Client: The target is a DUF3297 family protein from Oceanospirillaceae, possibly just one domain of it: MSDSKPELPNHLSINPRSPHYVEACFEFDIGIRFKGKERTDVEEYNISEGWVKVASPTAKDRFGRPLLMKLKGEVEAFYK

The starting binder is a nanobody: QVQLVESGGGLVQPGGSLRLSCAASGFKIRLYYMYWVRQAPGKGPEWLSHMNPFGLPTKYTDSVKGRFTISRDNAKNTLYLQMNSLKPDDTAVYYCVAQRSRDSDRFYWGQGTQVTVSS

A model of the two together, with the target as the first chain:
């Protein structure tokens, strides 16, 4: 039988090099609401601290990689 | 081995629609950034839209916004591009592209599928 979905953690990143990456969660589709609206550009969230990270369209580090922007506000994560 | 195979291209009249598919093997598309990129003759590549592992598309380029829709079926490991209201300017080779993480400089490209919009 299929295993139960793991509980979504308080802090989750899509980056496999992050200490907050939990691969088992990504066996299922995940939705993120920020300030009551679903966002599709989230790369990392923290519910208790109330923020999401999204890739900057313009700001880059010295190696040309997009910086992440932290947006503060109410965060909800759920399985779809 | 990572493979991406696009299909669904062809010749279509202006105002028509096409649905492109990209069948992926060797990895789960839900764990990757997945992109649609097109390249018209004599132009640089245009990155149309993408989906990250959380699932929904972020933003479309202005040239296709409102007409094209990216989607995926994780159970079939397949990425889609629904193209409506096609214009001659949409004529290009369309590529499916995969990237493991934002830190990776390795991109996996499909062979591309030709879309030609002409009367």
């Amino acid at each position: 039988m299929s295993d139960s979905k793991p509980e979504l953690p308080n802090h989750l990143s899509i980056n496999p090099r992050s200490p907050h990456y939990v691969e088992a969660c990504f066996e299922f589709d995940i939705g993120i609401r920020f300030k009551g609206k679903e966002r599709t550009d989230v790369e990392e969230y923290n519910i208790s601290e109330g923020w999401v990270k999204v890739a900057s369209p313009t700001a880059k580090d010295r190696f040309g990689r997009p910086l992440l922007m932290k947006l503060k506000g109410e965060v909800e994560a759920f399985y779809k | 081995q990572v493979q991406l195979v696009e299909s669904g291209g062809g010749l279509v009249q202006p105002g028509g629609s096409l649905r492109l598919s990209c069948a992926a093997s060797g990895f789960k598309i839900r764990l990757y950034y997945m992109y649609w990129v097109r390249q018209a003759p004599g132009k640089g590549p245009e990155w149309l839209s993408h989906m990250n592992p959380f699932g929904l598309p972020t933003k479309y380029t202005d040239s296709v916004k409102g007409r094209f829709t990216i989607s995926r079926d994780n159970a079939k490991n397949t990425l889609y591009l629904q193209m409506n209201s096609l214009k001659p300017d949409d004529t290009a080779v369309y590529y499916c592209v995969a990237q493991r993480s934002r830190d990776s400089d390795r991109f996996y490209w499909g062979q591309g599928t030709q879309v030609t919009v002409s009367s």

Where do they meet?

Consultant: The site includes the target's hydrophobic L12, I14, F26, I30 and V42, its acidic E27, D29 and E43, and loops around P16 and R65. Numbering runs sequentially along each chain, without an antibody scheme. All structures and binding effects here are computed predictions, not measurements.

Client: What does P57A do in the binder's CDR2?

Consultant: Predicted binding is improved, and this variant becomes the incumbent, the best design so far and the base for further swaps. Proline's backbone hydrogen bond to target T40 fades to a glancing contact with alanine, and binder F54 loses target I32. The contacts don't explain the gain.

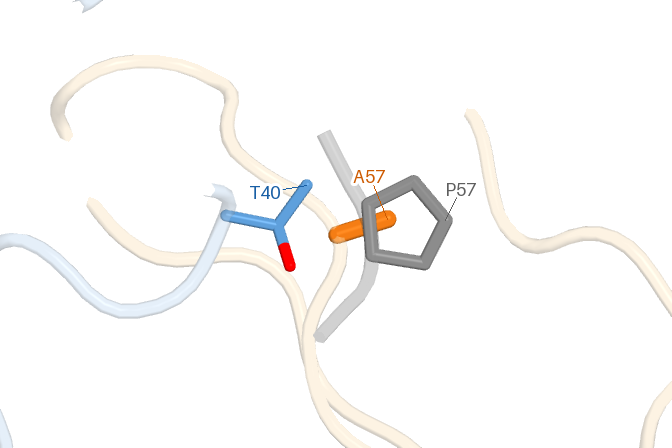
P57A beside target T40, with the old side chain gray, the new one orange and target residues blue. Throughout, dashed lines are the polar contacts of just the one model drawn; the text follows the consensus of the predictions, so the two can differ.

Client: And G55V, in the same loop?

Consultant: The modelled interaction gets weaker, so glycine stays. It only grazes target D29 and K80, whereas valine rests against D29. Contacts appear elsewhere, including a salt bridge from binder K28 to target E27, but the loop may need glycine's backbone freedom more.

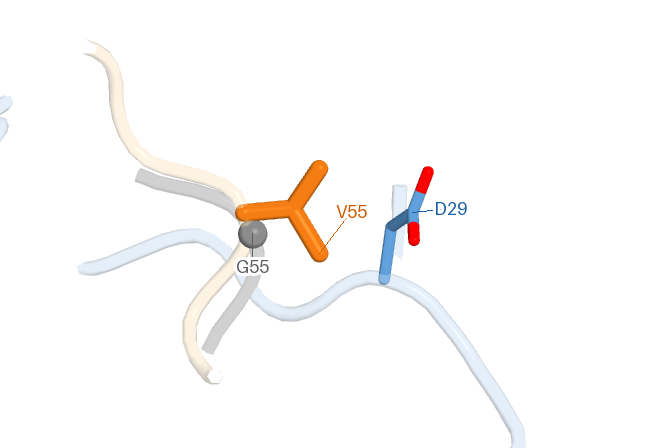
G55V near target D29.

Client: What about K28Y with Y33W, in CDR1?

Consultant: The pair is expected to help, and both enter the incumbent. Neither residue at binder position 28 holds a steady target contact. Tryptophan keeps tyrosine's packing against target I14 and E43 but drops the hydrogen bond to E43, while binder R102 loses target P66 and L68. The larger ring may cover that surface better, though neither swap can be credited alone.

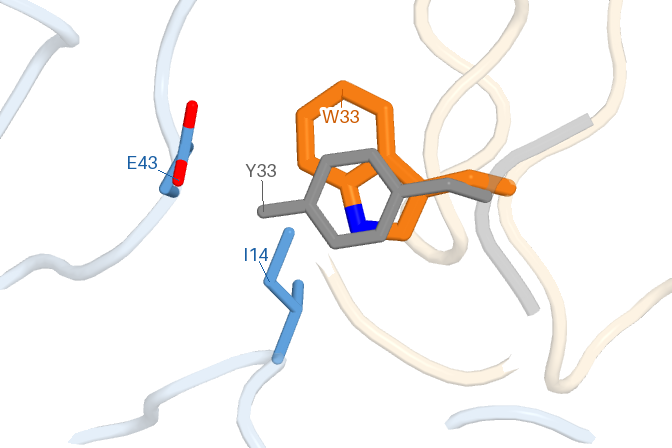
Y33W with target I14 and E43.

Client: How does F54L fare in CDR2?

Consultant: Predicted binding is sharply reduced. Phenylalanine nestles among target L12, I14, F26, I30, V42, E43 and Y45, and forms a backbone hydrogen bond with I30. With leucine, no reliable bound arrangement emerges. Being hydrophobic is apparently not enough; the pocket probably needs the ring's size and shape.

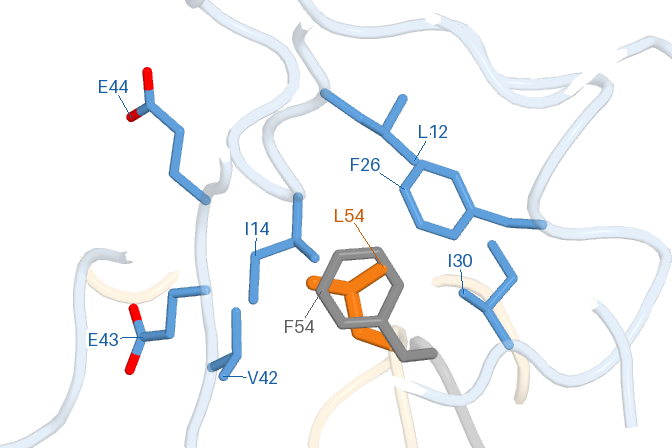
F54L among target L12, I14, F26, I30 and V42.

Client: And F54R?

Consultant: The modelled interaction gets far weaker, again without a trustworthy placement. Arginine is long, but burying its charge among the hydrophobic side chains that surround phenylalanine is likely to be costly.

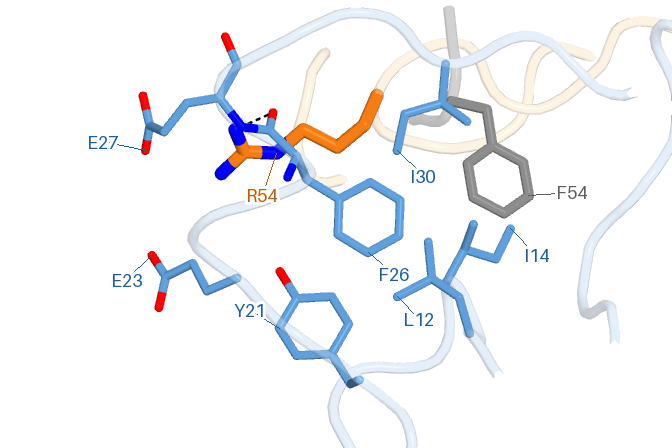
F54R with target L12, I14, F26 and I30.

Client: Suppose N52D and L56F come together in CDR2?

Consultant: That is expected to hurt badly. Asparagine lies against target I14 and hydrogen-bonds to the backbone of V42; aspartate only brushes them. Phenylalanine keeps leucine's contact with target T40, but the binder's hydrogen bonds from A57 to T40 and from N74 to target D29 disappear. Aspartate lacks asparagine's side-chain donor, which may matter, though either swap could be responsible.

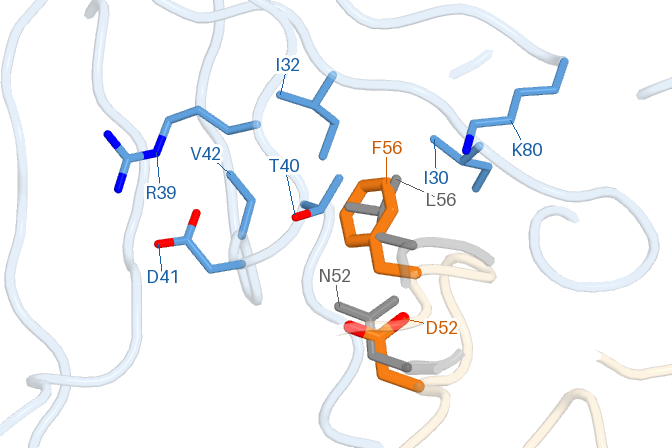
N52D and L56F near target T40, D41 and V42.

Client: What happens with R30S in CDR1?

Consultant: Predicted binding is improved, and serine joins the incumbent. Arginine leans on target F26 and E27 and forms a salt bridge with E27. Serine keeps only their shared hydrogen bond to the F26 backbone. Perhaps an exposed salt bridge repays too little for immobilizing a long side chain.

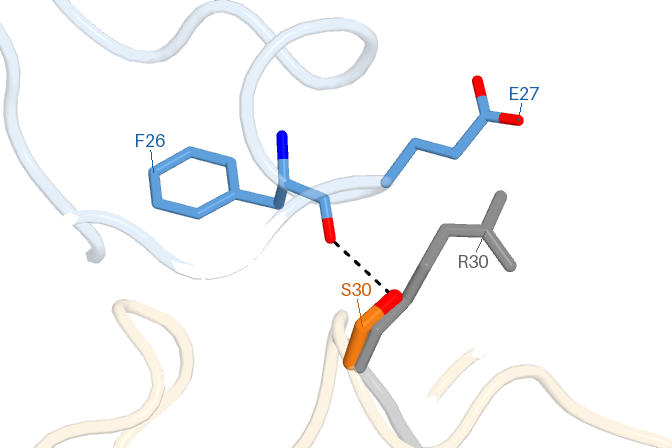
R30S beside target F26 and E27.

Client: And L56P, back in CDR2?

Consultant: The modelled interaction gets weaker. Leucine covers target T40 and V42, while proline merely skims D29, T40 and K80. Binder A57 also loses its backbone hydrogen bond to T40, suggesting that proline both removes packing and bends the loop unfavorably.

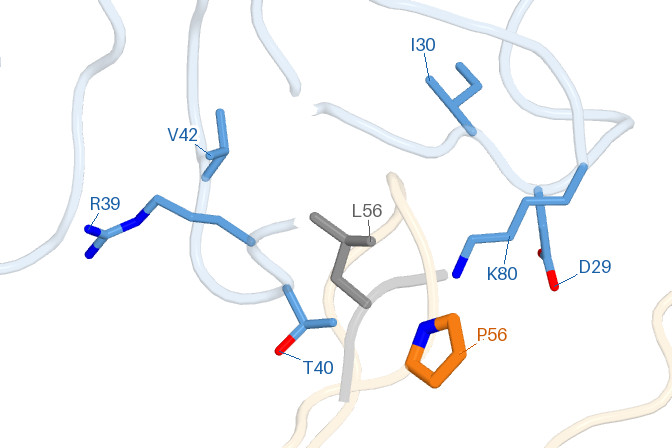
L56P near target D29, T40, V42 and K80.

Client: What does D103S do in CDR3?

Consultant: It is expected to hurt. Serine still touches target R65, but the backbone hydrogen bond to it is gone. Aspartate's negative charge may help hold the loop beside that arginine.

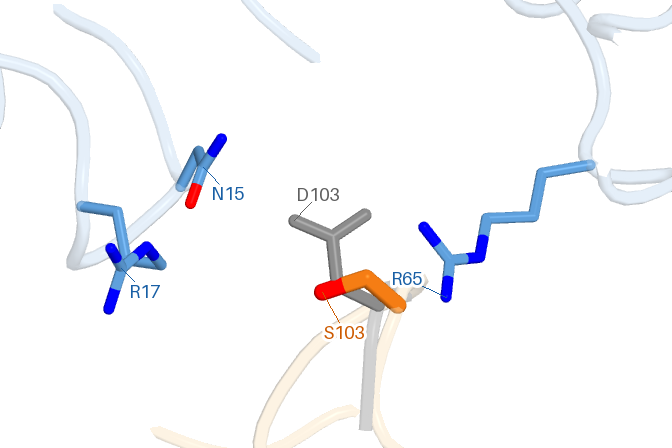
D103S with target N15, R17 and R65.

Client: How about L31V in CDR1?

Consultant: Predicted binding is greatly reduced. Both side chains contact target E23, but binder R100 loses its hydrogen bond to target Y21. Leucine's shape may support that neighboring interaction.

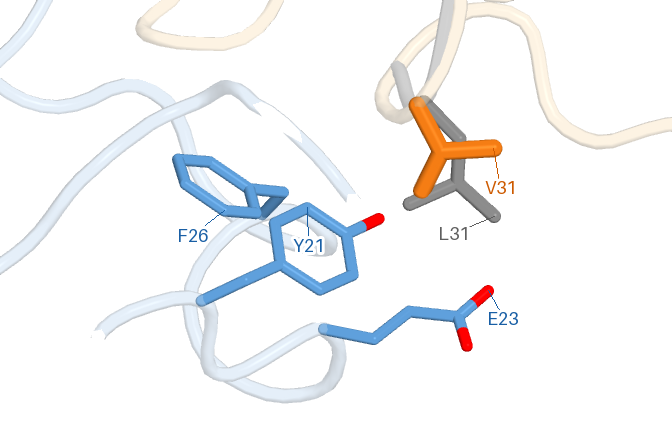
L31V with target Y21, E23 and F26.

Client: And L31S combined with A57T?

Consultant: The modelled interaction becomes much weaker. Serine hardly reaches target Y21 or E23, and binder R100 again loses its bond to Y21. Threonine preserves alanine's backbone hydrogen bond to target T40, and binder T58 adds another. Given L31V, I suspect the loss of leucine, but the swaps aren't separated here.

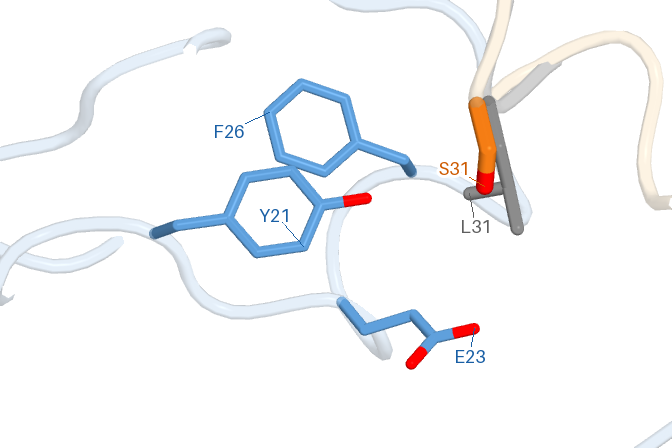
L31S with target Y21, E23 and F26.

Client: What about S30R with A57G?

Consultant: Predicted binding is reduced. Arginine regains the salt bridge to target E27 but lacks serine's hydrogen bond to the F26 backbone. Glycine loses the backbone bond that alanine makes to target T40 in the incumbent. The earlier result at position 30 suggests arginine contributes, leaving glycine's share uncertain.

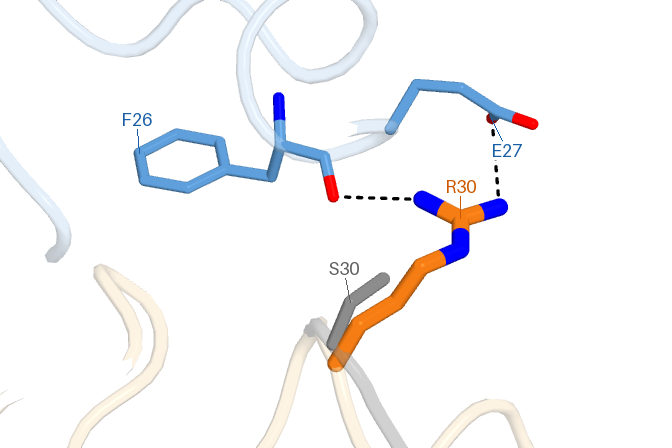
S30R beside target F26 and E27.

Client: And S30R with W33Y?

Consultant: Together they are expected to hurt. Arginine again trades the bond to target F26 for the E27 salt bridge. Tyrosine keeps the packing on target I14 and E43 and restores a hydrogen bond to E43. Binder R102 gains target R65, P66 and L68, while binder D103 stops packing against R65. Extra polar contacts need not improve the prediction, though tyrosine's own effect remains unresolved.

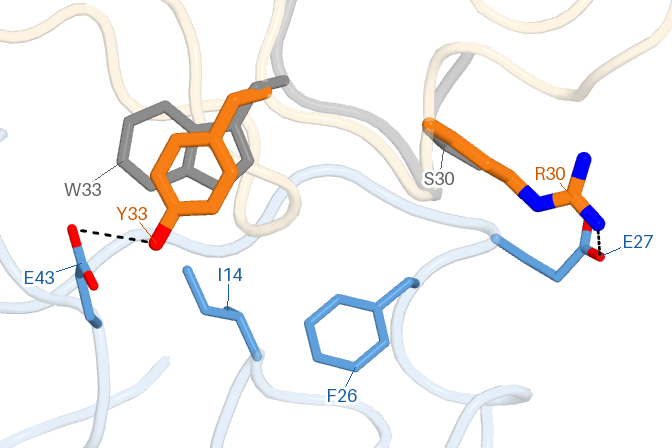
S30R and W33Y with target I14, F26, E27 and E43.

Client: What does T58Y do in CDR2?

Consultant: Predicted binding is essentially unchanged, so the incumbent keeps threonine. The contact moves from target T40 to D41. This position seems to have room for a ring but little to gain from it.

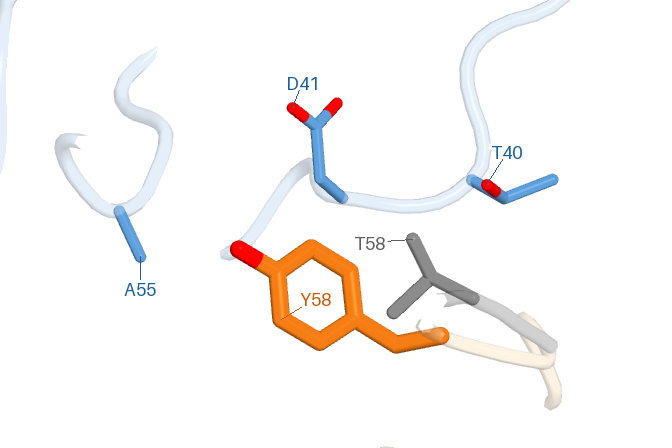
T58Y near target T40, D41 and A55.

Client: And R102T in CDR3?

Consultant: The modelled interaction gets far weaker. Arginine lies along target E43 and forms a salt bridge with it; short, neutral threonine only grazes target R65. Binder D103 also loses its hold on R65, so arginine probably anchors this stretch of the loop.

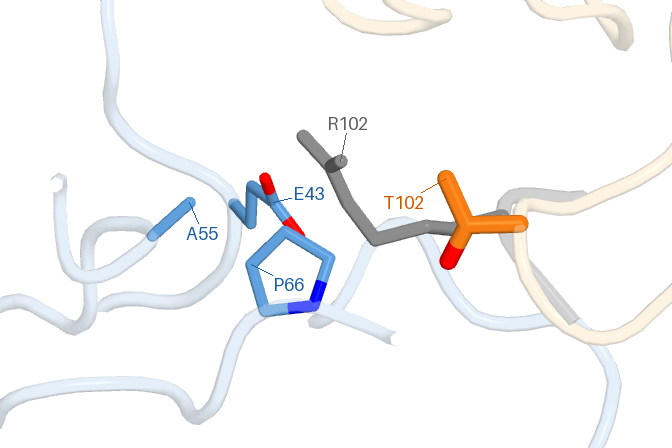
R102T with target E43, A55 and P66.

Client: What about F54D?

Consultant: It is expected to hurt severely, and no dependable complex is predicted. Aspartate replaces the ring with a small charged group, which presumably leaves the target's hydrophobic pocket underfilled and is costly to take out of water.

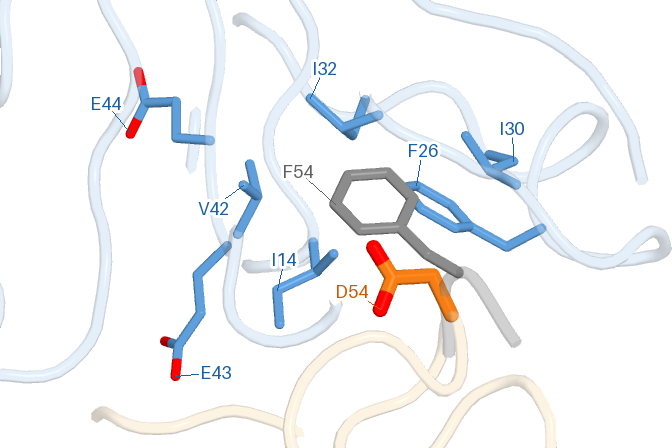
F54D among target I14, F26, I30, I32 and V42.

Client: How does R102Q fare?

Consultant: Predicted binding is drastically reduced, with the binder's position left uncertain. Glutamine is longer than threonine and can hydrogen-bond, but it cannot replace the salt bridge to target E43. Both results suggest a need for arginine's charge, and perhaps its full reach.

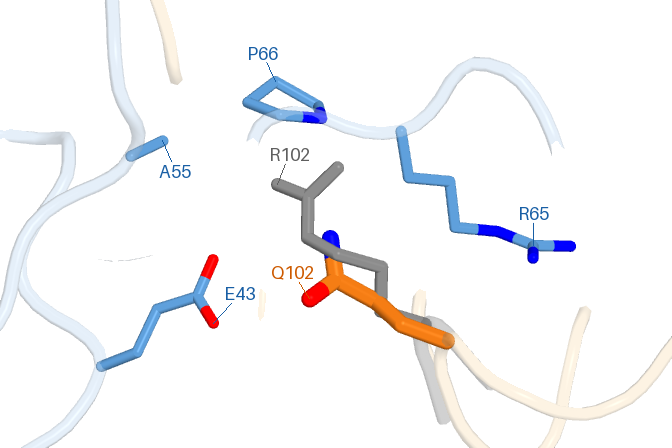
R102Q with target E43, A55, R65 and P66.

Client: And P53R in CDR2?

Consultant: The modelled interaction gets much weaker, with no convincing bound structure. Proline fits against target I14 and F26, right beside binder F54. Arginine probably crowds that hydrophobic patch and removes a backbone constraint that helps aim the phenylalanine.

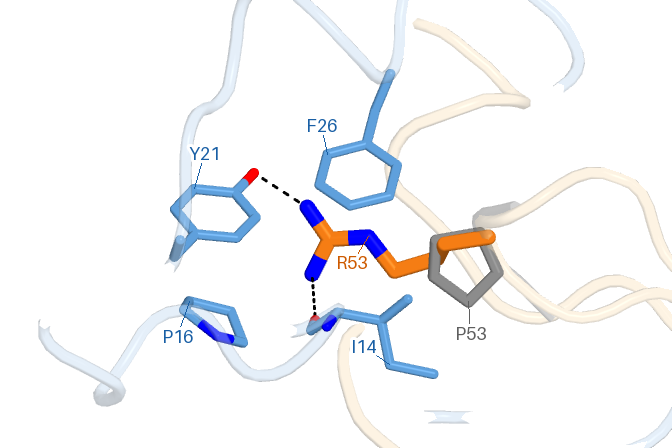
P53R with target I14, P16, Y21 and F26.

Client: What about S30D with L31I?

Consultant: Predicted binding is strongly reduced. Aspartate touches target F26 and E27 without serine's hydrogen bond, placing like charges close together. Binder N74 shifts its hydrogen bond from target D29 to the F26 backbone. Isoleucine still contacts target E23, but the bond from binder R100 to target Y21 is lost, as in every variant replacing L31. Either swap could contribute.

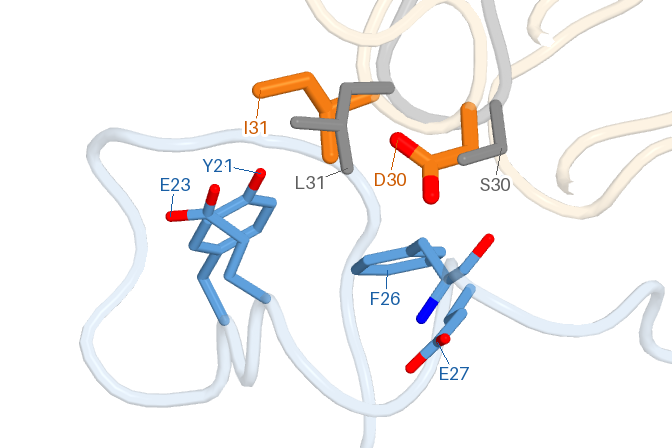
S30D and L31I with target Y21, E23, F26 and E27.

Client: Which design comes out best overall?

Consultant: The incumbent carrying K28Y, R30S, Y33W and P57A. Its predicted binding is greatly improved over the start, and its interface is modelled with confidence.

Its sequence is: QVQLVESGGGLVQPGGSLRLSCAASGFYISLYWMYWVRQAPGKGPEWLSHMNPFGLATKYTDSVKGRFTISRDNAKNTLYLQMNSLKPDDTAVYYCVAQRSRDSDRFYWGQGTQVTVSS

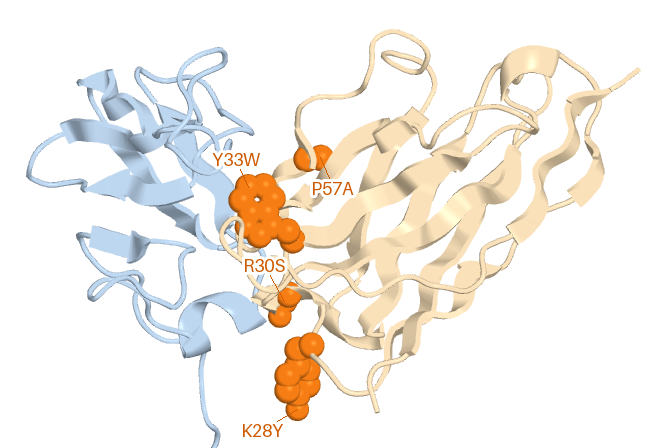
The final complex, with the target pale blue, the binder pale orange and side chains differing from the start as orange spheres.

Client: So what does this target want from a binder?

Consultant: The predictions favor an aromatic anchor, F54, in the target pocket around L12, I14, F26, I30 and V42, with compact P53 and flexible G55 beside it. They also favor long, positive R102 against target E43, with acidic D103 near target R65. Binder L56 supplies hydrophobic packing on target T40 and V42, and L31 seems to support the bond from binder R100 to target Y21.

Serine is preferred to arginine at binder position 30, and alanine to proline at 57, while 58 tolerates threonine or tyrosine. Y28 and W33 are supported only as a pair, and the case for N52 also rests on a double swap.

They argue against charge or a smaller side chain at 54, arginine at 53, valine at 55, proline at 56, neutral residues at 102 and even conservative replacement of L31. Avoid adding salt bridges for their own sake: the predictions favor keeping the one to target E43 but do better without the one to E27.